Side-chain swaps in a minibinder against a phage portal protein

The starting design was a 76-residue, three-helix minibinder that sat with its second helix against a phage portal protein from Bacillota, possibly just one domain of it. All structures and binding verdicts here were computed, with no experiment behind them.

Target: MGKFTKFMKANKKKRENVFIEATETLIDPDTNKPLKWELRALDTREAQAIQDECTAEIPIGRTGQYRTKLNTQKYIAKLLCASVVYPDLYDKELQDSYGVATPEELIKEMIDDVGEYNALVDFVQKYNHLDKTLSEKVEEAKN

Starting binder: SMNEATVEALKAKVRQLLAQYRAAKANGEDDKLNALAYNVQEATDLLEMFIRFKGMQSYLQDVKDFEAELEALMDQ

Structure prediction before any mutation:
């Protein structure tokens, strides 16, 4: 019927969620292995919304002109929190058990080893194909 | 490491752009200063982005130092 039937949403392949061991400090008592965290890929709208939320306009010196700057630390934290499906970082009881009030605070308390936190950051960037853009910018800047 | 080499290359780029700003200011080339300041800020932000994505927080002082240097130059 339509010449674009193969492009319709019903024929669109979804990226599967993944399961990872985010920290060795949270152990499943049934298996004696680290608990699995479920992560999802972000879609284009979500990734752009997070970037926009974390982007501010700052002045170029004293010129009266502006440029945009990404708040990278805020962006990283929101990217991680958006990707985590399980555990639910918005769960009130879970947040209270760590004495925090936001998912961004919670994930840093649950993954309090900086090496494990950075490894999760790296994983989520690669999983969402966001690492290529940074690498491209870095190579352009070196030239 | 590769990441340390990349940080040093990005720092070298920021220094190069700061030197261009200093030279333009010293030569009275006021029409170039806005574009050079933009270039310094953009290169400094890329350095910071790389540092933060790679978890190299100890290098953030270099970013702060570059930001302060440009701010001082613009205030002259």
């Amino acid at each position: 019927m339509g010449k674009f039937t193969k492009f319709m949403k019903a024929n669109k392949k979804k990226r599967e969620n993944v399961f990872i061991e985010a920290t060795e400090t949270l152990i499943d008592p049934d298996t004696n292995k680290p608990l699995k965290w479920e992560l999802r890929a972000l879609d284009t709208r979500e990734a752009q919304a997070i970037q926009d939320e974390c982007t501010a306009e700052i002045p170029i010196g004293r010129t009266g002109q502006y440029r945009t700057k990404l708040n990278t630390q805020k962006y990283i934290a929101k990217l991680l929190c958006a990707s985590v499906v399980y555990p639910d970082l918005y769960d009130k009881e879970l947040q209270d058990s760590y004495g925090v009030a936001t998912p961004e605070e919670l994930i840093k308390e649950m993954i309090d080893d900086v090496g494990e936190y950075n490894a999760l950051v790296d994983f989520v960037q690669k999983y969402n194909h966001l690492d290529k853009t940074l690498s491209e910018k870095v190579e352009e800047a070196k030239n | 490491s590769m990441n340390e080499a990349t940080v040093e290359a990005l720092k070298a780029k920021v220094r190069q752009l700061l030197a261009q700003y200093r030279a333009a200011k010293a030569n009275g080339e006021d029409d170039k200063l806005n574009a050079l300041a933009y270039n310094v800020q953009e290169a400094t932000d890329l350095l910071e982005m790389f540092i933060r994505f790679k978890g190299m927080q100890s290098y953030l002082q270099d970013v702060k130092d570059f930001e302060a240097e440009l701010e001082a130059l613009m205030d002259q």

On helix 2, the binder's D45 and E48 faced the target's basic R67 and K69, while F53 nestled among target T72, Y75, I76, Q125 and L134. Helix 1 leaned on target V138 and K142, and acids on helix 3 paired with target loop residue R62. Each variant was built on the incumbent, the best design up to then. Below, residues are the binder's unless marked as the target's.

What L10→G, Q41→H and L46→V produced was essentially unaltered predicted binding, so the starting design stayed. G10 only grazed target V138, and H41 rested on target R67 without glutamine's hydrogen bond. V46 still reached target K137 and V138. New contacts, including M49 against target L70, may have offset the losses.

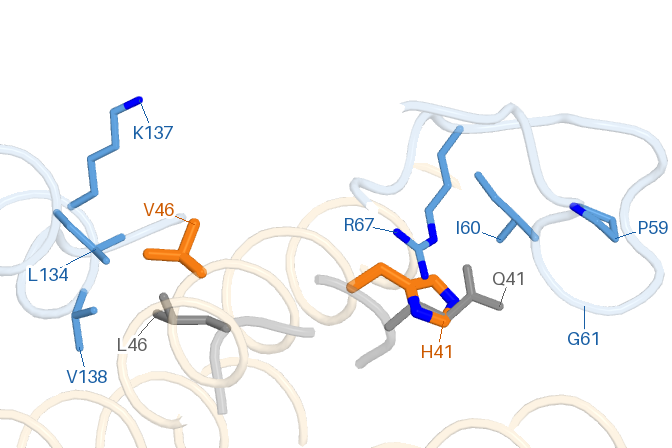
L46→V and Q41→H near target R67, K137 and V138, with old side chains gray, new ones orange and target residues blue. The close-ups each come from a single predicted structure, whose polar contacts are dashed; the description keeps to bonds found in a majority of the models.

The predicted affinity of the L10→F, E42→D, E48→V and R52→K variant came out far behind the incumbent's. It could not be placed reliably on the target. Valine could not replace E48's salt bridge to target K69, and R52 had hydrogen-bonded to target Q73, so both swaps were suspects.

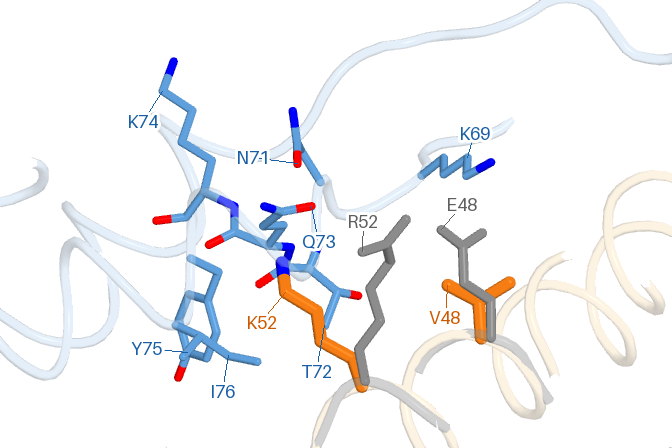
R52→K and E48→V laid onto the earlier design's pose, near target K69, T72 and Q73.

If I had to sum up the prediction for A37→V with M74→Q in a word, it'd be better. Valine settled against target I60, which alanine had only brushed, plausibly burying more hydrophobic surface. Position 74 shifted from target G61 to R62, and G55 gained a backbone hydrogen bond to target N118. Both swaps were kept.

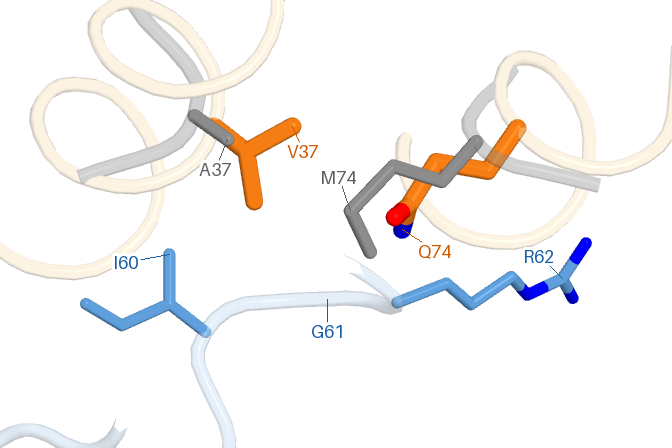
M74→Q and A37→V beside target I60, G61 and R62.

The computed consequence of L10→A, Q41→H, F53→Y and D75→K was greatly weakened binding. No trustworthy pose emerged, but D75 had paired with target R62, and lysine there would likely turn attraction into repulsion.

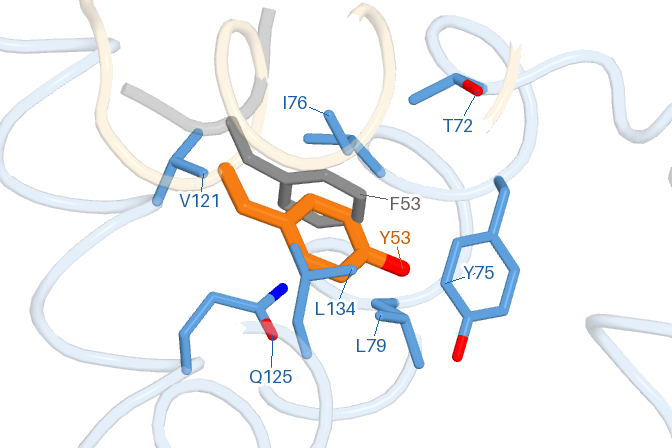
F53→Y among target T72, Y75, I76, Q125 and L134.

Together, D45→Y, F53→Y and D75→E rendered the modelled binder far less sticky. Its placement was again uncertain. Tyrosine at 45 removed the charge that had bridged target R67 and K69, one plausible cause.

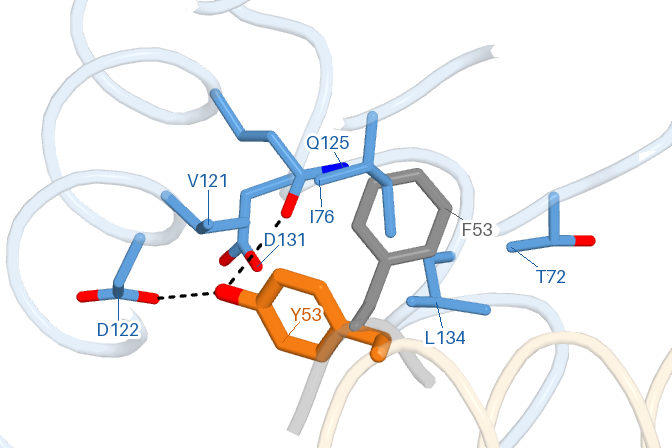
F53→Y near target I76, D122, Q125 and L134.

What A5→E, N34→D, R52→F and Q57→D produced was tighter predicted binding, and all four were carried forward. F52 lay against target T72 and Q73 as arginine had, minus the hydrogen bond, and D34 stayed on target T63. Neither E5 nor D57 made a lasting contact, and G55's hydrogen bond disappeared. The contacts did not explain the gain, though a more negative binder may have suited this basic site.

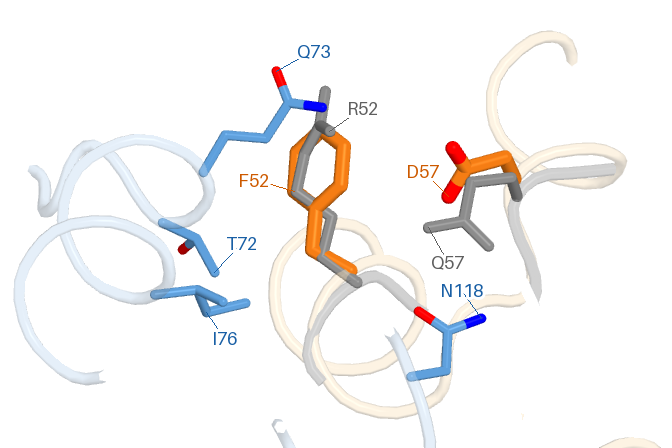
R52→F and Q57→D with target T72, Q73, I76 and N118.

Set against the new incumbent, the D34→S, E48→D, F52→P and E71→S variant came out far behind in predicted affinity. S71 gave up the salt bridge to target R62, and S34 loosened from target T63, while D48 still paired with target K69. P52 kept its neighbours, but proline probably strained helix 2. New polar contacts elsewhere did not rescue it.

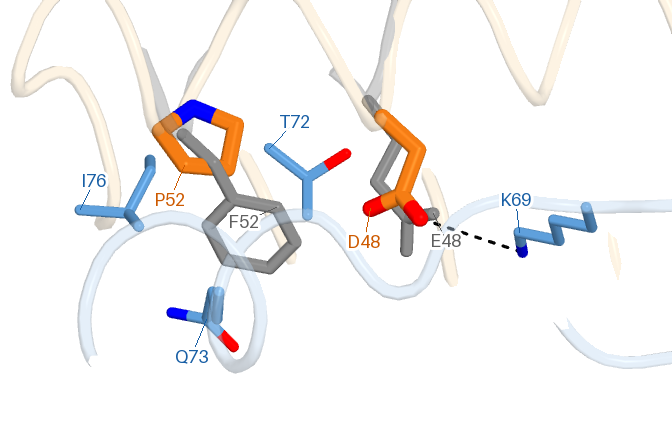
F52→P and E48→D beside target K69, T72 and Q73.

My word for the prediction on A23→E, M49→Q, F52→R and Q74→M would be worse. M49 had pressed on target L134, which the polar glutamine merely skimmed. Q74, by then hydrogen-bonded to the backbone of target R62, gave way to a methionine resting on target G61. R52 kept the same partners, and E23 lay off the interface.

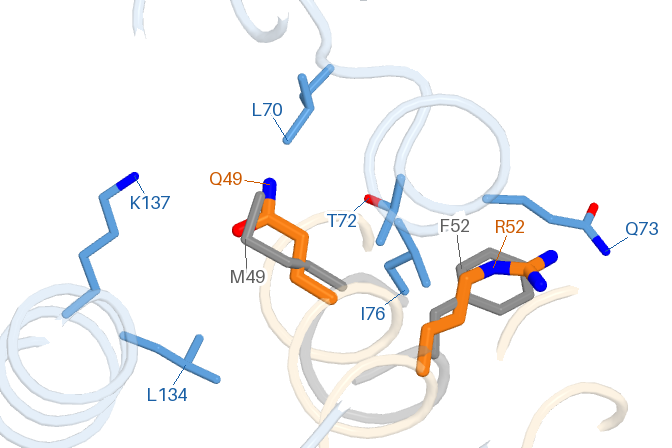
F52→R and M49→Q near target T72, Q73 and L134.

The predicted consequence of M49→F with F53→Y was sharply weakened binding. F49 reached target L70 and T72 as well as L134. Y53 hydrogen-bonded to target D122 but left target T72, Y75 and I76. Its hydroxyl may have drawn the ring from its seat, or the bulkier F49 may have crowded it out.

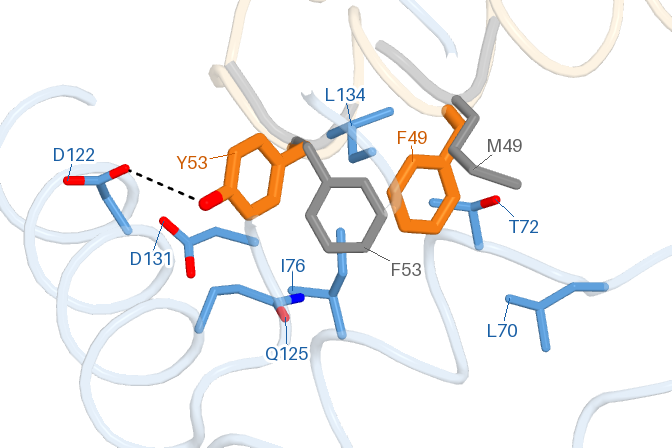
F53→Y and M49→F among target L70, T72, D122 and L134.

In the model, M2→E, Q41→E and S58→G rendered the binder stickier, and this variant became the incumbent. Glutamine's hydrogen bond to target R67 became a salt bridge, and E41 also hydrogen-bonded to the backbone of target G61. Neighbouring E42 paired with that arginine too. Positions 2 and 58 stayed clear of the target, making E41 the likeliest contributor, though it was never tried alone.

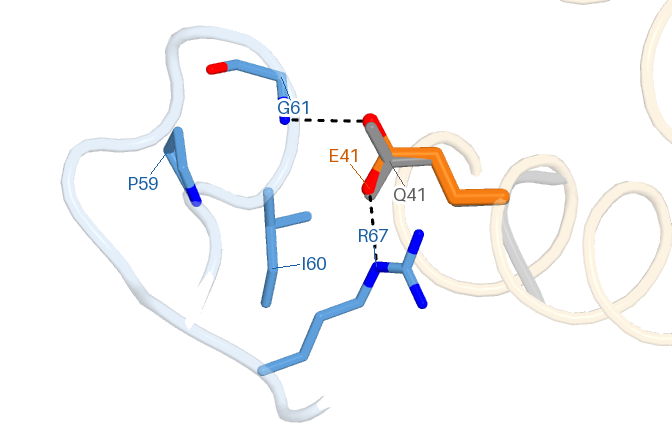
Q41→E beside target I60, G61 and R67.

What E42→W, L46→Y and D75→F produced was much weaker predicted binding. W42 hardly met target R67, and F75 lay against target R62, each at the cost of a salt bridge. Y46 simply kept leucine's contact with target K137. Aromatic rings looked like poor substitutes for acids opposite these arginines.

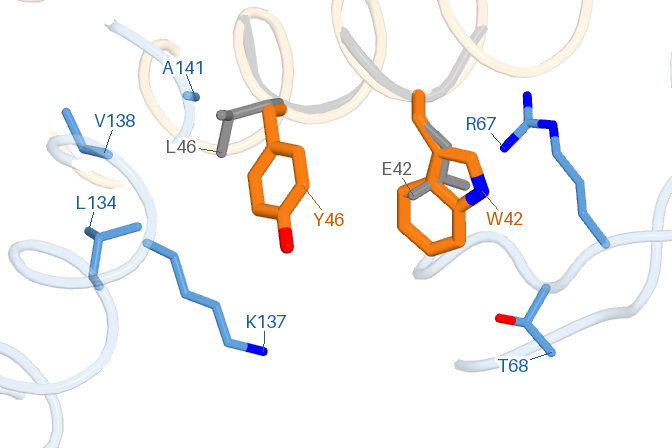
L46→Y and E42→W near target R67, T68 and K137.

The computed affinity of the K13→R, D34→Y, E42→N and F53→Y variant trailed the incumbent's by a long way. N42 reduced the salt bridge with target R67 to a hydrogen bond, and Y53 lost touch with target Y75. Those losses may have outweighed Y34's added contacts with target I60 and Q65. Position 13 remained peripheral.

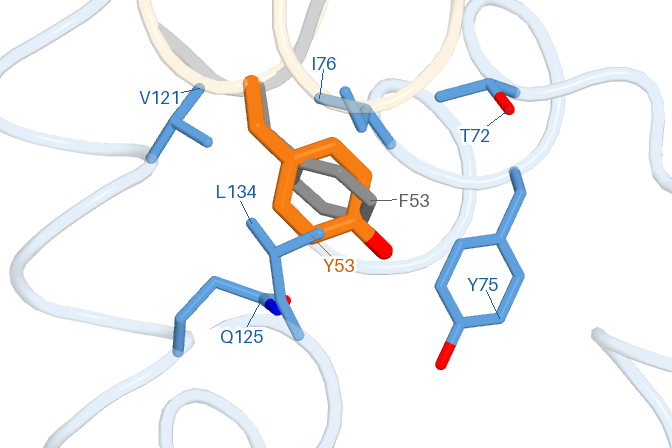
F53→Y with target T72, Y75, I76 and L134.

Summed up briefly, the prediction for L10→Y, D45→P, E48→M and F50→P was far worse. There was no dependable pose to inspect. The swaps removed the acids paired with target K69 and put two prolines, which cannot donate backbone hydrogen bonds, inside the main binding helix, probably disrupting it.

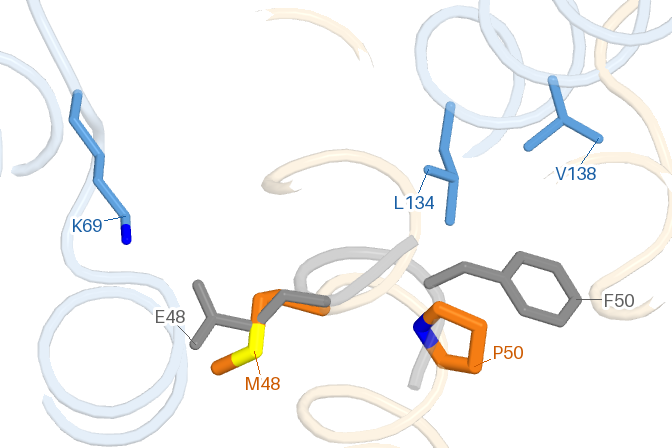
F50→P and E48→M laid onto the earlier design's pose, near target K69, L134 and V138.

The modelled consequence of F52→R with E71→K was greatly weakened binding. R52 still lay on target T72 and Q73, but K71 abandoned target R62. Also gone were the contacts of E41, E42 and Q74 with target I60, R67 and R62, respectively. Charge repulsion may have unsettled the fit along that loop.

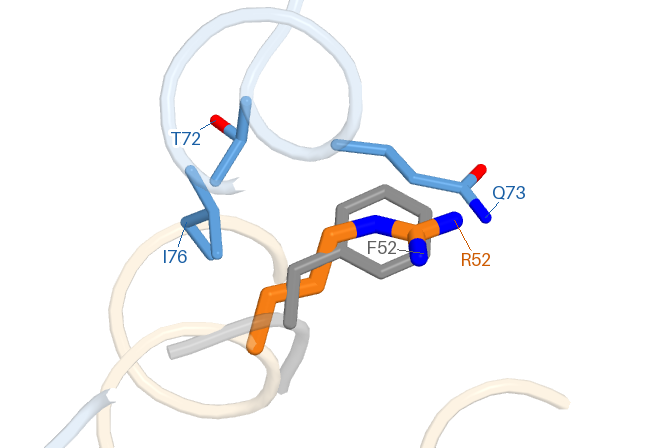
F52→R beside target T72, Q73 and I76.

E41→M and Q74→L rendered the binder less sticky in the prediction. M41 still covered target I60 and R67, and L74 touched target G61 and R62. Neither greasy side chain could hydrogen-bond to the loop's backbone as its predecessor had, and E41's salt bridge went too, which likely explained the drop.

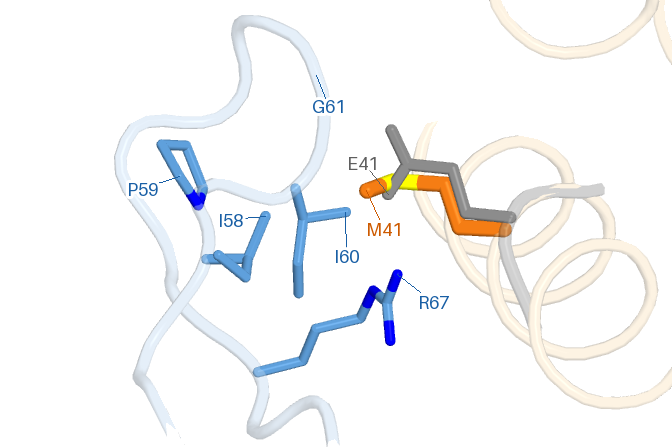
E41→M near target I60, G61 and R67.

What E42→G and K54→L produced was weaker predicted binding. Glycine forfeited the salt bridge to target R67 and is also a poor helix former. Position 54 only traded glancing contacts, from target N118 and D122 to L134, so I suspected position 42 more.

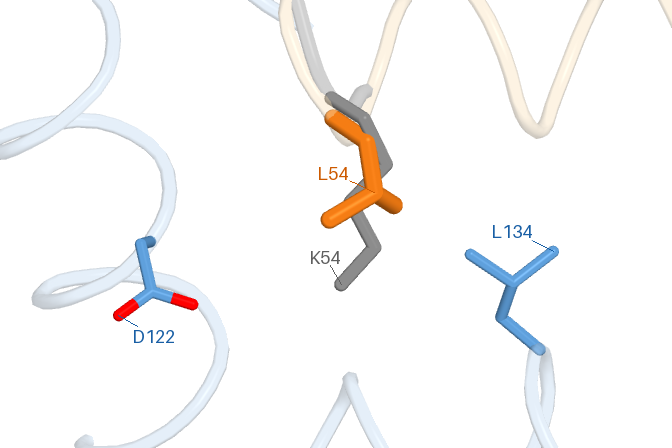
K54→L with target D122 and L134.

The expected affinity of the K13→N and F50→M variant came out about even, and the incumbent stayed. Position 13 remained at the fringe, near target A141. M50 let go of target L134 and V138 with little apparent cost, suggesting that F50's contacts were dispensable.

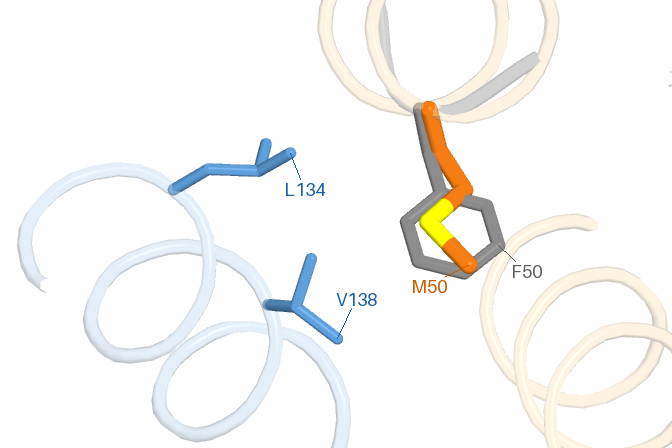
F50→M beside target L134 and V138.

In a word, the prediction for Y38→F with D45→E was worse. F38 kept tyrosine's contacts with target I60 and R67. The longer E45 still paired with target R67 but lost the salt bridge to target K69, while E42 lost its own bridge and M49 slipped off target L134. Side-chain length apparently mattered as well as charge.

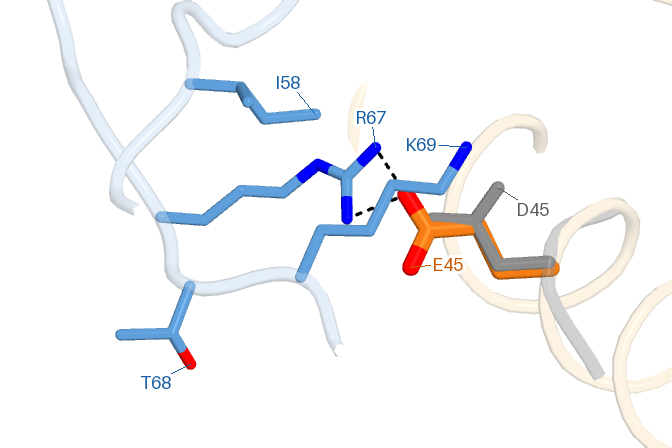
D45→E near target R67, T68 and K69.

The best design overall was the incumbent carrying M2→E, A5→E, N34→D, A37→V, Q41→E, R52→F, Q57→D, S58→G and M74→Q. It was predicted to bind far better than the start, with a confidently modelled interface.

Final binder: SENEETVEALKAKVRQLLAQYRAAKANGEDDKLDALVYNVEEATDLLEMFIFFKGMDGYLQDVKDFEAELEALQDQ

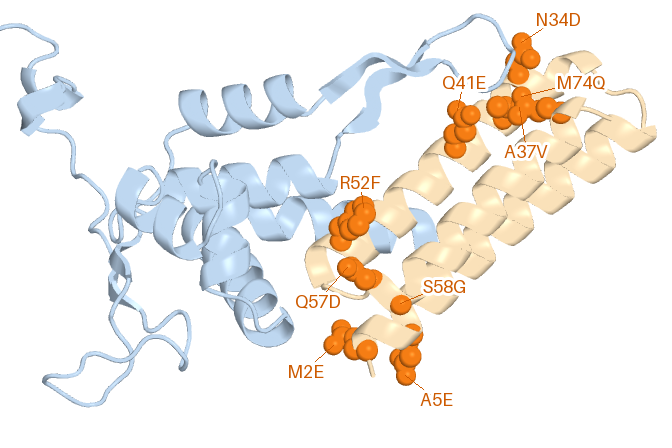
The whole final complex, with the target pale blue, the binder pale orange and side chains that differ from the start as orange spheres.

The predictions favored, above all, acids facing the target's basic side chains: E41 and E42 at target R67, the short D45 between target R67 and K69, E48 at target K69, and E71 and D75 at target R62. Along the target's loop, they favored V37 and Y38 against its I60, with E41 and Q74 hydrogen-bonding to its backbone. Against the target's helices they favored hydrophobic side chains, namely M49, F52 and F53, while positions 10 and 50 seemed more forgiving. Since swaps always came in groups, these individual preferences were inferences.

The predictions went against variants that neutralized or reversed those acids, put proline in helix 2, or made Q74 hydrophobic. Every variant containing F53→Y also fell far behind, so I would keep phenylalanine there, although that swap was never isolated.